Q: The target is 50S ribosomal protein L7/L12 from Pseudomonas, possibly just one domain of it.

Target sequence: MEHPSMSTDEQEAAAYEETEFVVVLLDAGVKKTDVIKAIRESTGLGLKEAKAIVDAAPAQILTVNSMGAAVAKQNAETIKKILEEAGAKVEIR

Starting minibinder: SEEDRRALRRIARIALENLEKVRGLVEQIKRRGIAPDLIEEYRRLKREVEEIIESDLSDSEKFRLLKRHVEELGELFIQLLKAIIADRMAR

Folding the sequences together gives this model.
């Protein structure tokens, strides 16, 4: 998997990048305004970007990576929970 | 070494990406007028990342420090999310 000439530090940095969780909006449901707000609150995206994601569903919301696998997974699961509470169908890949 | 330089470039890019992700939530925290301690934590981490990148430290030492900051930014993101959720439930 890793190229033999990469240093230990470079391999570790690459592993941070490769350890990612993609939060995907499968369906915004009937309460699209609530889902837009939840996306903005959970990601920091602006209104225009959040609305575009909802209008384009199924669509990627964000990639959570680069923070260690356990922390990245916890972040992705928290975002998924927030969005599901707003009425969305969400998948983490 | 060249290997250390490549590793530093990768971890620095990751740290800067994490800062940008956190910045979006910090703007929401500011608008809500909550959790000033988390805003200060963001400012401190941002300043430290920038200082490490621009320092005279070796590439290897910069890598180790930036790696720690990458994880601290991920944890700050969770804290900001929790603060936003708590504020929503209280309103």
């Amino acid at each position: 998997m890793e190229h033999p000439s990469m240093s230990t530090d470079e391999q570790e940095a690459a592993a941070y990048e490769e350890t990612e969780f993609v939060v995907v909006l499968l369906d915004a449901g009937v309460k699209k305004t609530d889902v837009i707000k939840a996306i903005r609150e959970s990601t920091g995206l602006g209104l225009k970007e959040a609305k575009a994601i909802v209008d384009a569903a199924p669509a990627q919301i964000l990639t959570v990576n680069s923070m260690g696998a356990a922390v990245a997974k916890q972040n992705a699961e928290t975002i998924k929970k927030i969005l599901e509470e707003a009425g969305a169908k969400v998948e983490i890949r | 070494s060249e290997e250390d330089r490549r590793a530093l470039r990768r971890i620095a890019r990751i740290a800067l990406e994490n800062l940008e992700k956190v910045r979006g939530l910090v703007e929401q925290i500011k608008r809500r007028g909550i959790a000033p301690d988390l805003i200060e934590e963001y400012r401190r981490l941002k300043r430290e990342v920038e200082e490490i990148i621009e320092s005279d430290l070796s590439d290897s030492e910069k890598f180790r420090l930036l790696k720690r900051h990458v994880e601290e930014l991920g944890e700050l993101f969770i804290q900001l999310l929790k603060a936003i959720i708590a504020d929503r439930m209280a309103r």

A: All structures here are computed models of the binder with its target, and all outcomes are predictions rather than measurements.

Q: What does Lys21His do in the binder's first helix?

A: Predicted affinity is lower. Lys21 hydrogen-bonds to the target's Asn65, whereas the histidine variant cannot be placed reliably. Histidine is shorter and mostly uncharged, so it may be a poor stand-in.

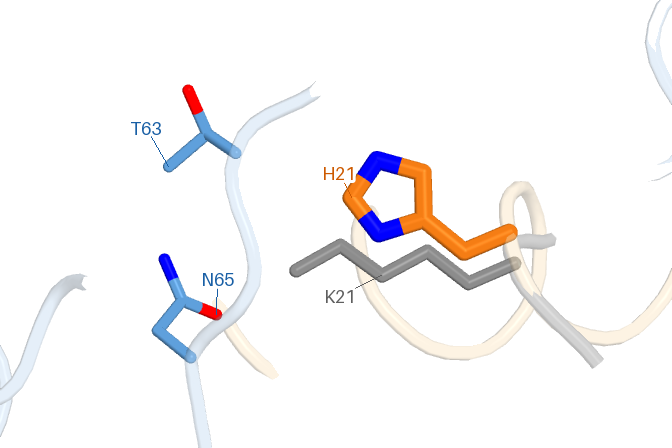
Lys21His near the target's Thr63 and Asn65, with the old side chain gray, the new one orange and target residues blue. Each close-up shows one of several predicted models, with close polar atoms joined by dashes; some don't hold up in repeat predictions, and the text doesn't count them.

Q: What about Phe63Tyr/Glu75Asp/Ile78Val, in the third helix?

A: The calculation disfavors it. Originally, Phe63 rests against the target's Asp9 and Ala13, Glu75 grazes its Val71, and Ile78 meets its Gln74 and Asn75. The variant's placement is uncertain, and no single substitution can be blamed.

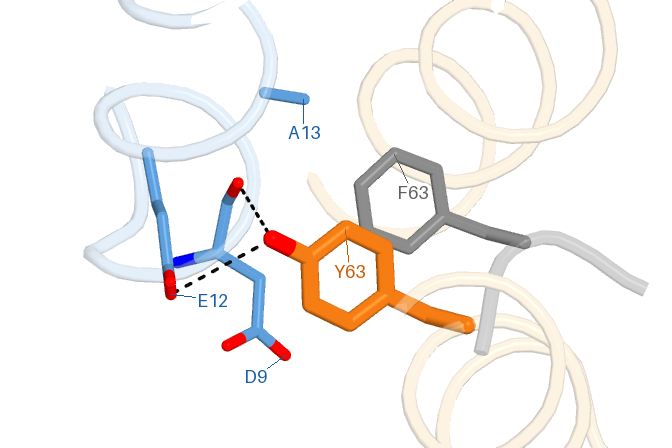
Phe63Tyr beside the target's Asp9, Glu12 and Ala13.

Q: And Arg10Met/Leu25Ile/Phe63His?

A: This is expected to be a weaker binder. Arg10 forms a salt bridge with the target's Glu17, which methionine cannot replace. Leu25, against the target's Ser42 and Thr43, changes shape, and Phe63 becomes more polar. Any of these could matter, and no dependable model shows the new contacts.

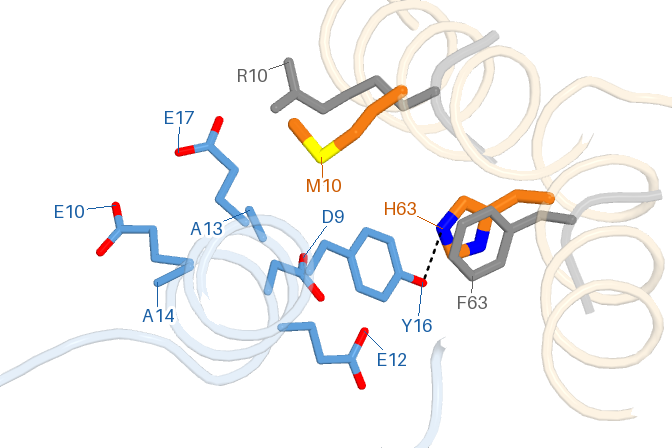
Arg10Met and Phe63His with target residues including Asp9, Ala13 and Glu17.

Q: How does Arg6Ile fare?

A: Predicted affinity is essentially unchanged, so the starting design stays. Isoleucine still touches the target's Glu10 but gives up arginine's salt bridge to it, suggesting that this charge pair contributes little.

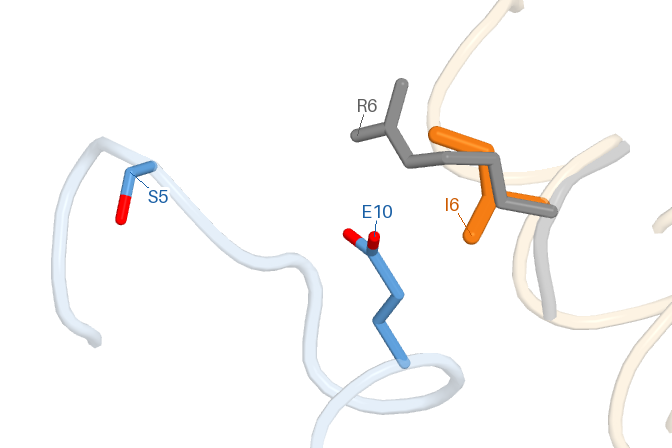
Arg6Ile near the target's Ser5 and Glu10.

Q: What happens with Lys21Arg?

A: It is favored by the calculation and becomes the best design so far. Lysine's hydrogen bond to the target's Asn65 gives way to light contact with Asn65 and Met67, which hardly explains the gain. Elsewhere, the binder's Val70 reaches the target's Met67 and its Leu81 reaches Ile82, so a small repacking may help, though other contacts lapse.

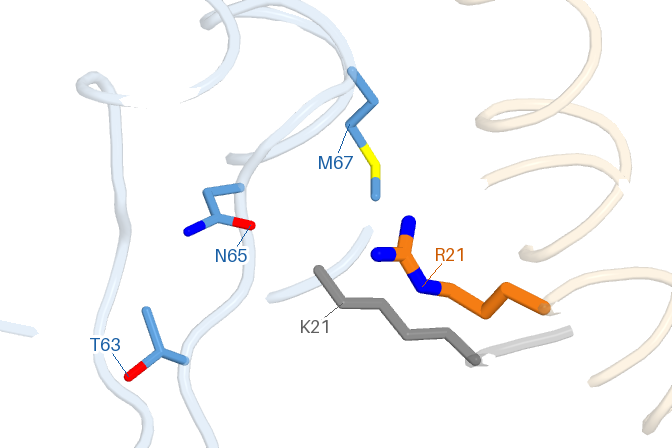
Lys21Arg alongside the target's Thr63, Asn65 and Met67.

Q: With Arg21 in place, what does Ile14Val do?

A: Predicted affinity is much lower. Ile14, in the first helix, lies against the target's Glu17 and Ser66. Valine keeps Ser66 but trades Glu17 for Tyr16. It is only one carbon smaller, so the site seems to demand a close fit.

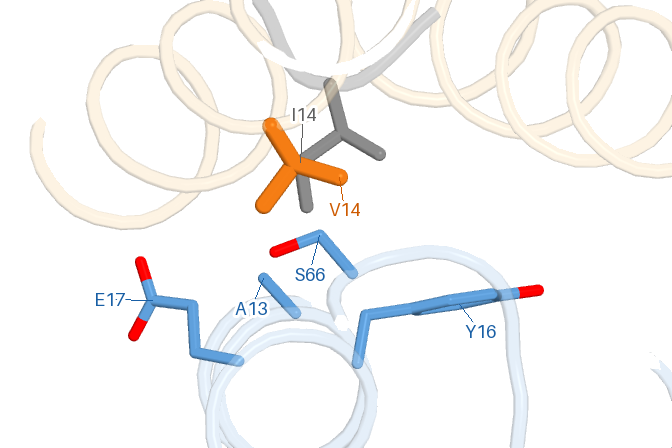
Ile14Val among the target's Ala13, Tyr16, Glu17 and Ser66.

Q: And Phe77Glu?

A: The calculation strongly disfavors it. Phe77 only brushes the target's Ser42 and Asn75 at this stage, yet with glutamate the complex has no trustworthy arrangement. Putting a charge where a nonpolar ring sits between the proteins is probably costly.

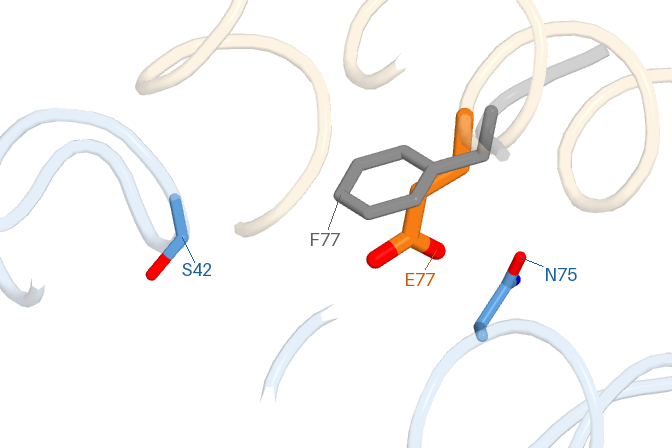
Phe77Glu near the target's Ser42 and Asn75.

Q: What comes of Val22Ala/Gly24Arg/Glu75Lys?

A: Predicted affinity is higher, and all three carry forward in the best design so far. Binder positions 22 and 24 make no lasting target contact before or after, and Lys75 touches the target's Val71 as glutamate does. The binder's Phe77 gains contact with the target's Met67 and Asn75. Added positive charge may suit this acidic target, but the substitutions' contributions cannot be separated.

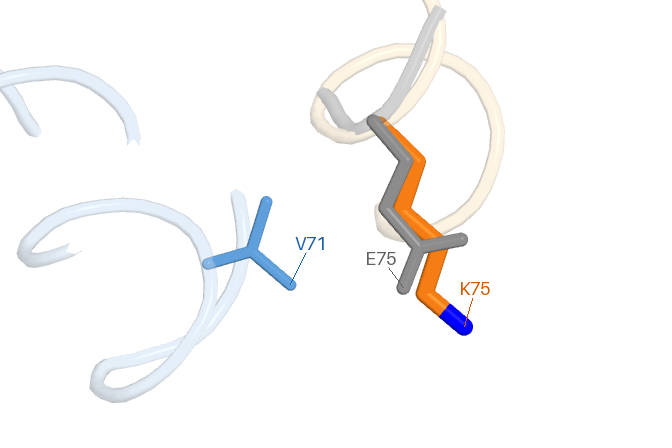
Glu75Lys next to the target's Val71.

Q: How about Arg21Leu on that design?

A: A much weaker binder is expected. Arginine skims the target's Asn65 and Ser66, while leucine skims Leu62 and Thr63, and the binder's Ile14 loses the target's Glu17. Together with the histidine result, this suggests that position 21 needs a long, positively charged side chain.

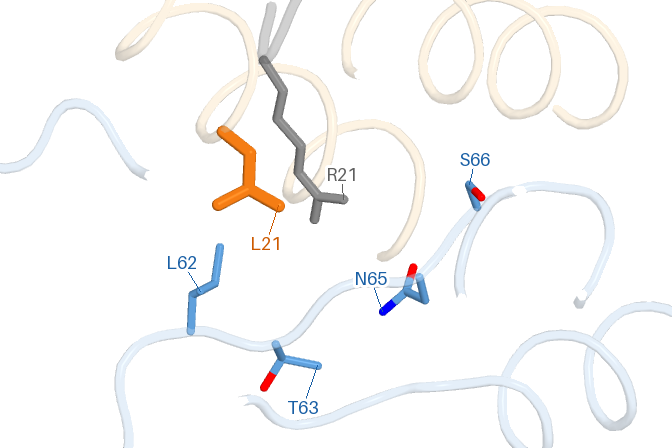
Arg21Leu with the target's Leu62, Thr63, Asn65 and Ser66.

Q: What does Gly74Val do in the third helix?

A: It is heavily disfavored by the calculation. The glycine backbone hydrogen-bonds to the target's Asn75. Valine touches the target's Met67 and Val71 instead, and the salt bridge from binder Lys67 to target Glu12 disappears. Glycine probably allows a close approach that a branched side chain obstructs.

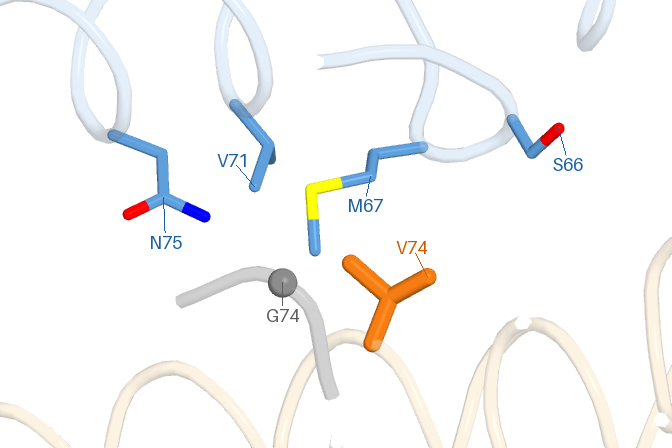
Gly74Val amid the target's Ser66, Met67, Val71 and Asn75.

Q: And Glu3Tyr, near the binder's N-terminus?

A: This is expected to be a stronger binder, and it becomes the best design so far. Glutamate touches the target's Ser7, whereas tyrosine lies against its His3, Asp9 and Ala13. The binder shifts, bringing its Ile11 and Ile14 onto the target's Met67 and breaking the salt bridge from its Arg6. A broad, neutral ring plausibly suits this acidic region better than another negative charge.

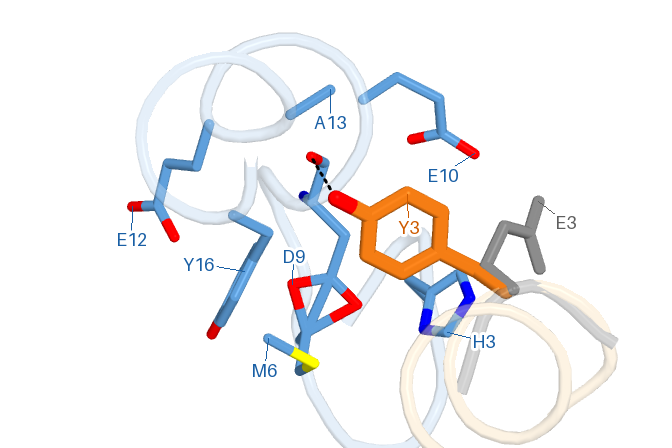
Glu3Tyr near the target's His3, Asp9 and Ala13, with the old binder overlaid on the new pose.

Q: With Tyr3 included, what about Lys67Val?

A: The calculation shows no real difference, so lysine stays. Lys67 now leans on the target's Met67, and valine leans on its Tyr16 instead. One packing contact appears to compensate for the other, with little need for the charge.

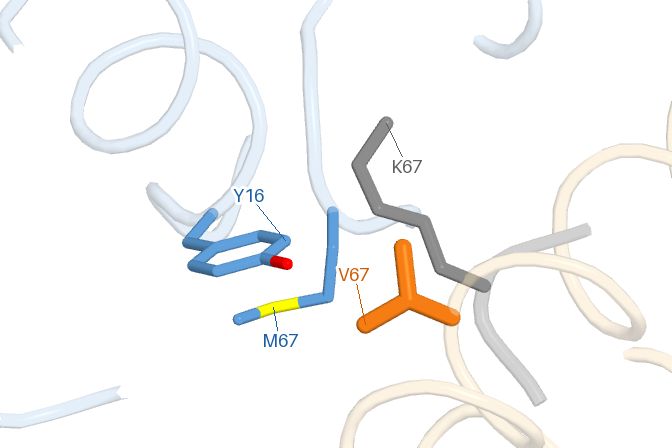
Lys67Val with the target's Tyr16 and Met67.

Q: What happens with Tyr3Glu/Phe77Asn/Leu81Phe?

A: Predicted affinity falls sharply. Glu3 only grazes the target's Ser7 and Glu10, and Asn77 gives up phenylalanine's contacts with the target's Asn75 and Ile79. Phe81 keeps leucine's partners and adds the target's Glu41 and Ile79, but the binder shifts and its Ile11 and Ile14 leave Met67. Undoing the favored tyrosine probably contributes, although the other substitutions' shares are unknown.

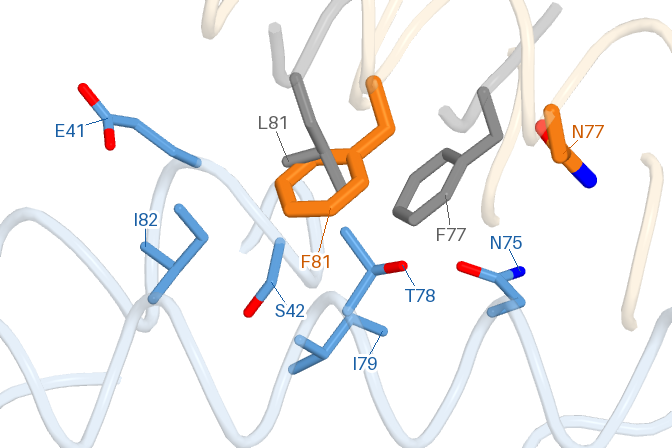
Leu81Phe and Phe77Asn with the target's Glu41, Ser42, Asn75, Thr78, Ile79 and Ile82.

Q: And Asp4Gly/Arg10Ala/Lys67Ile?

A: The calculation disfavors this combination. Gly4 removes a negative charge near the target's Asp9, Ala10 retains little of arginine's contact with the target's Met67, and Ile67 touches both Met67 and Tyr16 on the target. Lost packing at binder position 10 or glycine loosening the helix could be responsible, but neither is isolated.

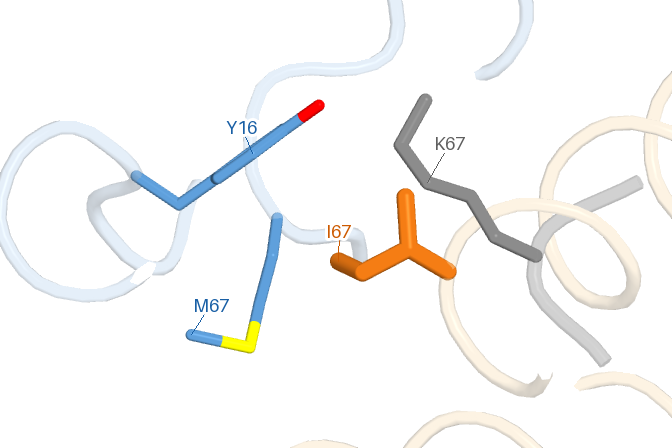
Lys67Ile beside the target's Tyr16 and Met67.

Q: How does Asn18Asp/Arg21Leu/Ile85Val fare?

A: It is expected to be a far weaker binder. Asp18 loses asparagine's hydrogen bond to the backbone of the target's Asn65. Leu21 exchanges arginine's contact with the target's Val64 for glancing ones with Thr43 and Leu62, while Val85 still meets the target's Ile82. Arg21Leu alone is strongly disfavored in an earlier step, so it may account for much of this.

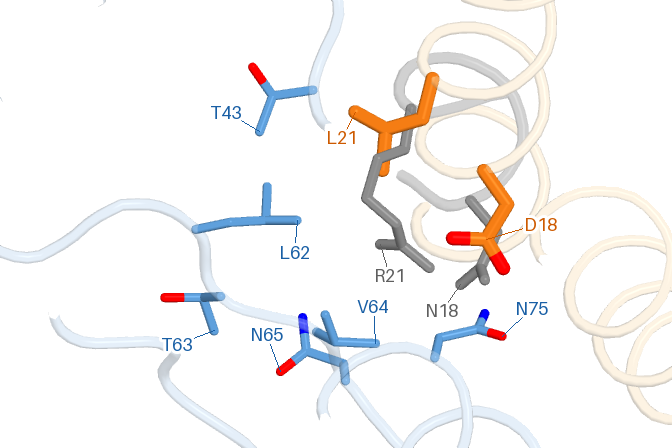
Arg21Leu and Asn18Asp with target residues including Thr43, Leu62, Val64 and Asn65.

Q: What does Arg24Tyr do?

A: Predicted affinity is far lower. Arginine lightly touches the target's Thr43, Gly44 and Leu45. Tyrosine settles against Gly44 and the binder shifts, separating binder Tyr3 from target Ala13 and binder Ile11 from target Met67. Since both glycine and flexible arginine are accommodated here, the rigid ring may be what disturbs the fit.

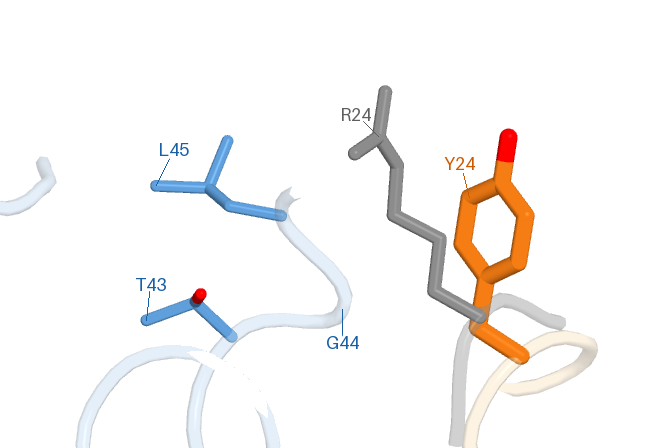
Arg24Tyr by the target's Thr43, Gly44 and Leu45.

Q: Which design is best overall?

A: The one carrying Glu3Tyr/Lys21Arg/Val22Ala/Gly24Arg/Glu75Lys. Its predicted affinity is much higher than the starting design's, and its interface is modeled with confidence.

Its sequence: SEYDRRALRRIARIALENLERARRLVEQIKRRGIAPDLIEEYRRLKREVEEIIESDLSDSEKFRLLKRHVEELGKLFIQLLKAIIADRMAR

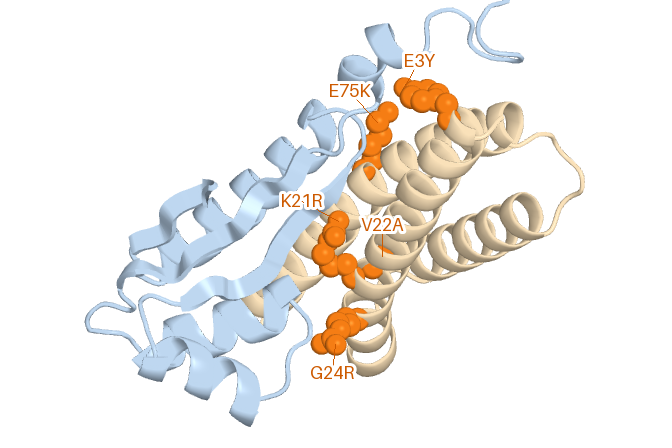
The whole final complex, with the target pale blue, the binder pale orange and side chains that differ from the start as orange spheres.

Q: What does this target want from a binder?

A: The predictions favor an interface carried by the binder's first and third helices. In the first, they favor tyrosine at 3 against the target's His3, Asp9 and Ala13, isoleucine at 14 against its Ser66 and Met67, and arginine at 21 beside its Val64. In the third, they favor glycine at 74 and a nonpolar ring at 77, facing the target's Asn75 and Ile79.

Other modeled contacts are not tested individually. The binder's Arg10 and Ile11 flank the target's Met67, and its Asn18 hydrogen-bonds to the target's Asn65 backbone. The binder's Ile78, Leu81 and Ile85 cover the target helix from Gln74 to Ile82, while its Arg32 and Arg88 form salt bridges with the target's Glu41.

Binder positions 6 and 67 tolerate the nonpolar replacements tried singly. The predictions argue against shortening Ile14, placing histidine or leucine at 21, tyrosine at 24 or valine at 74, and putting a negative charge at 3 or 77.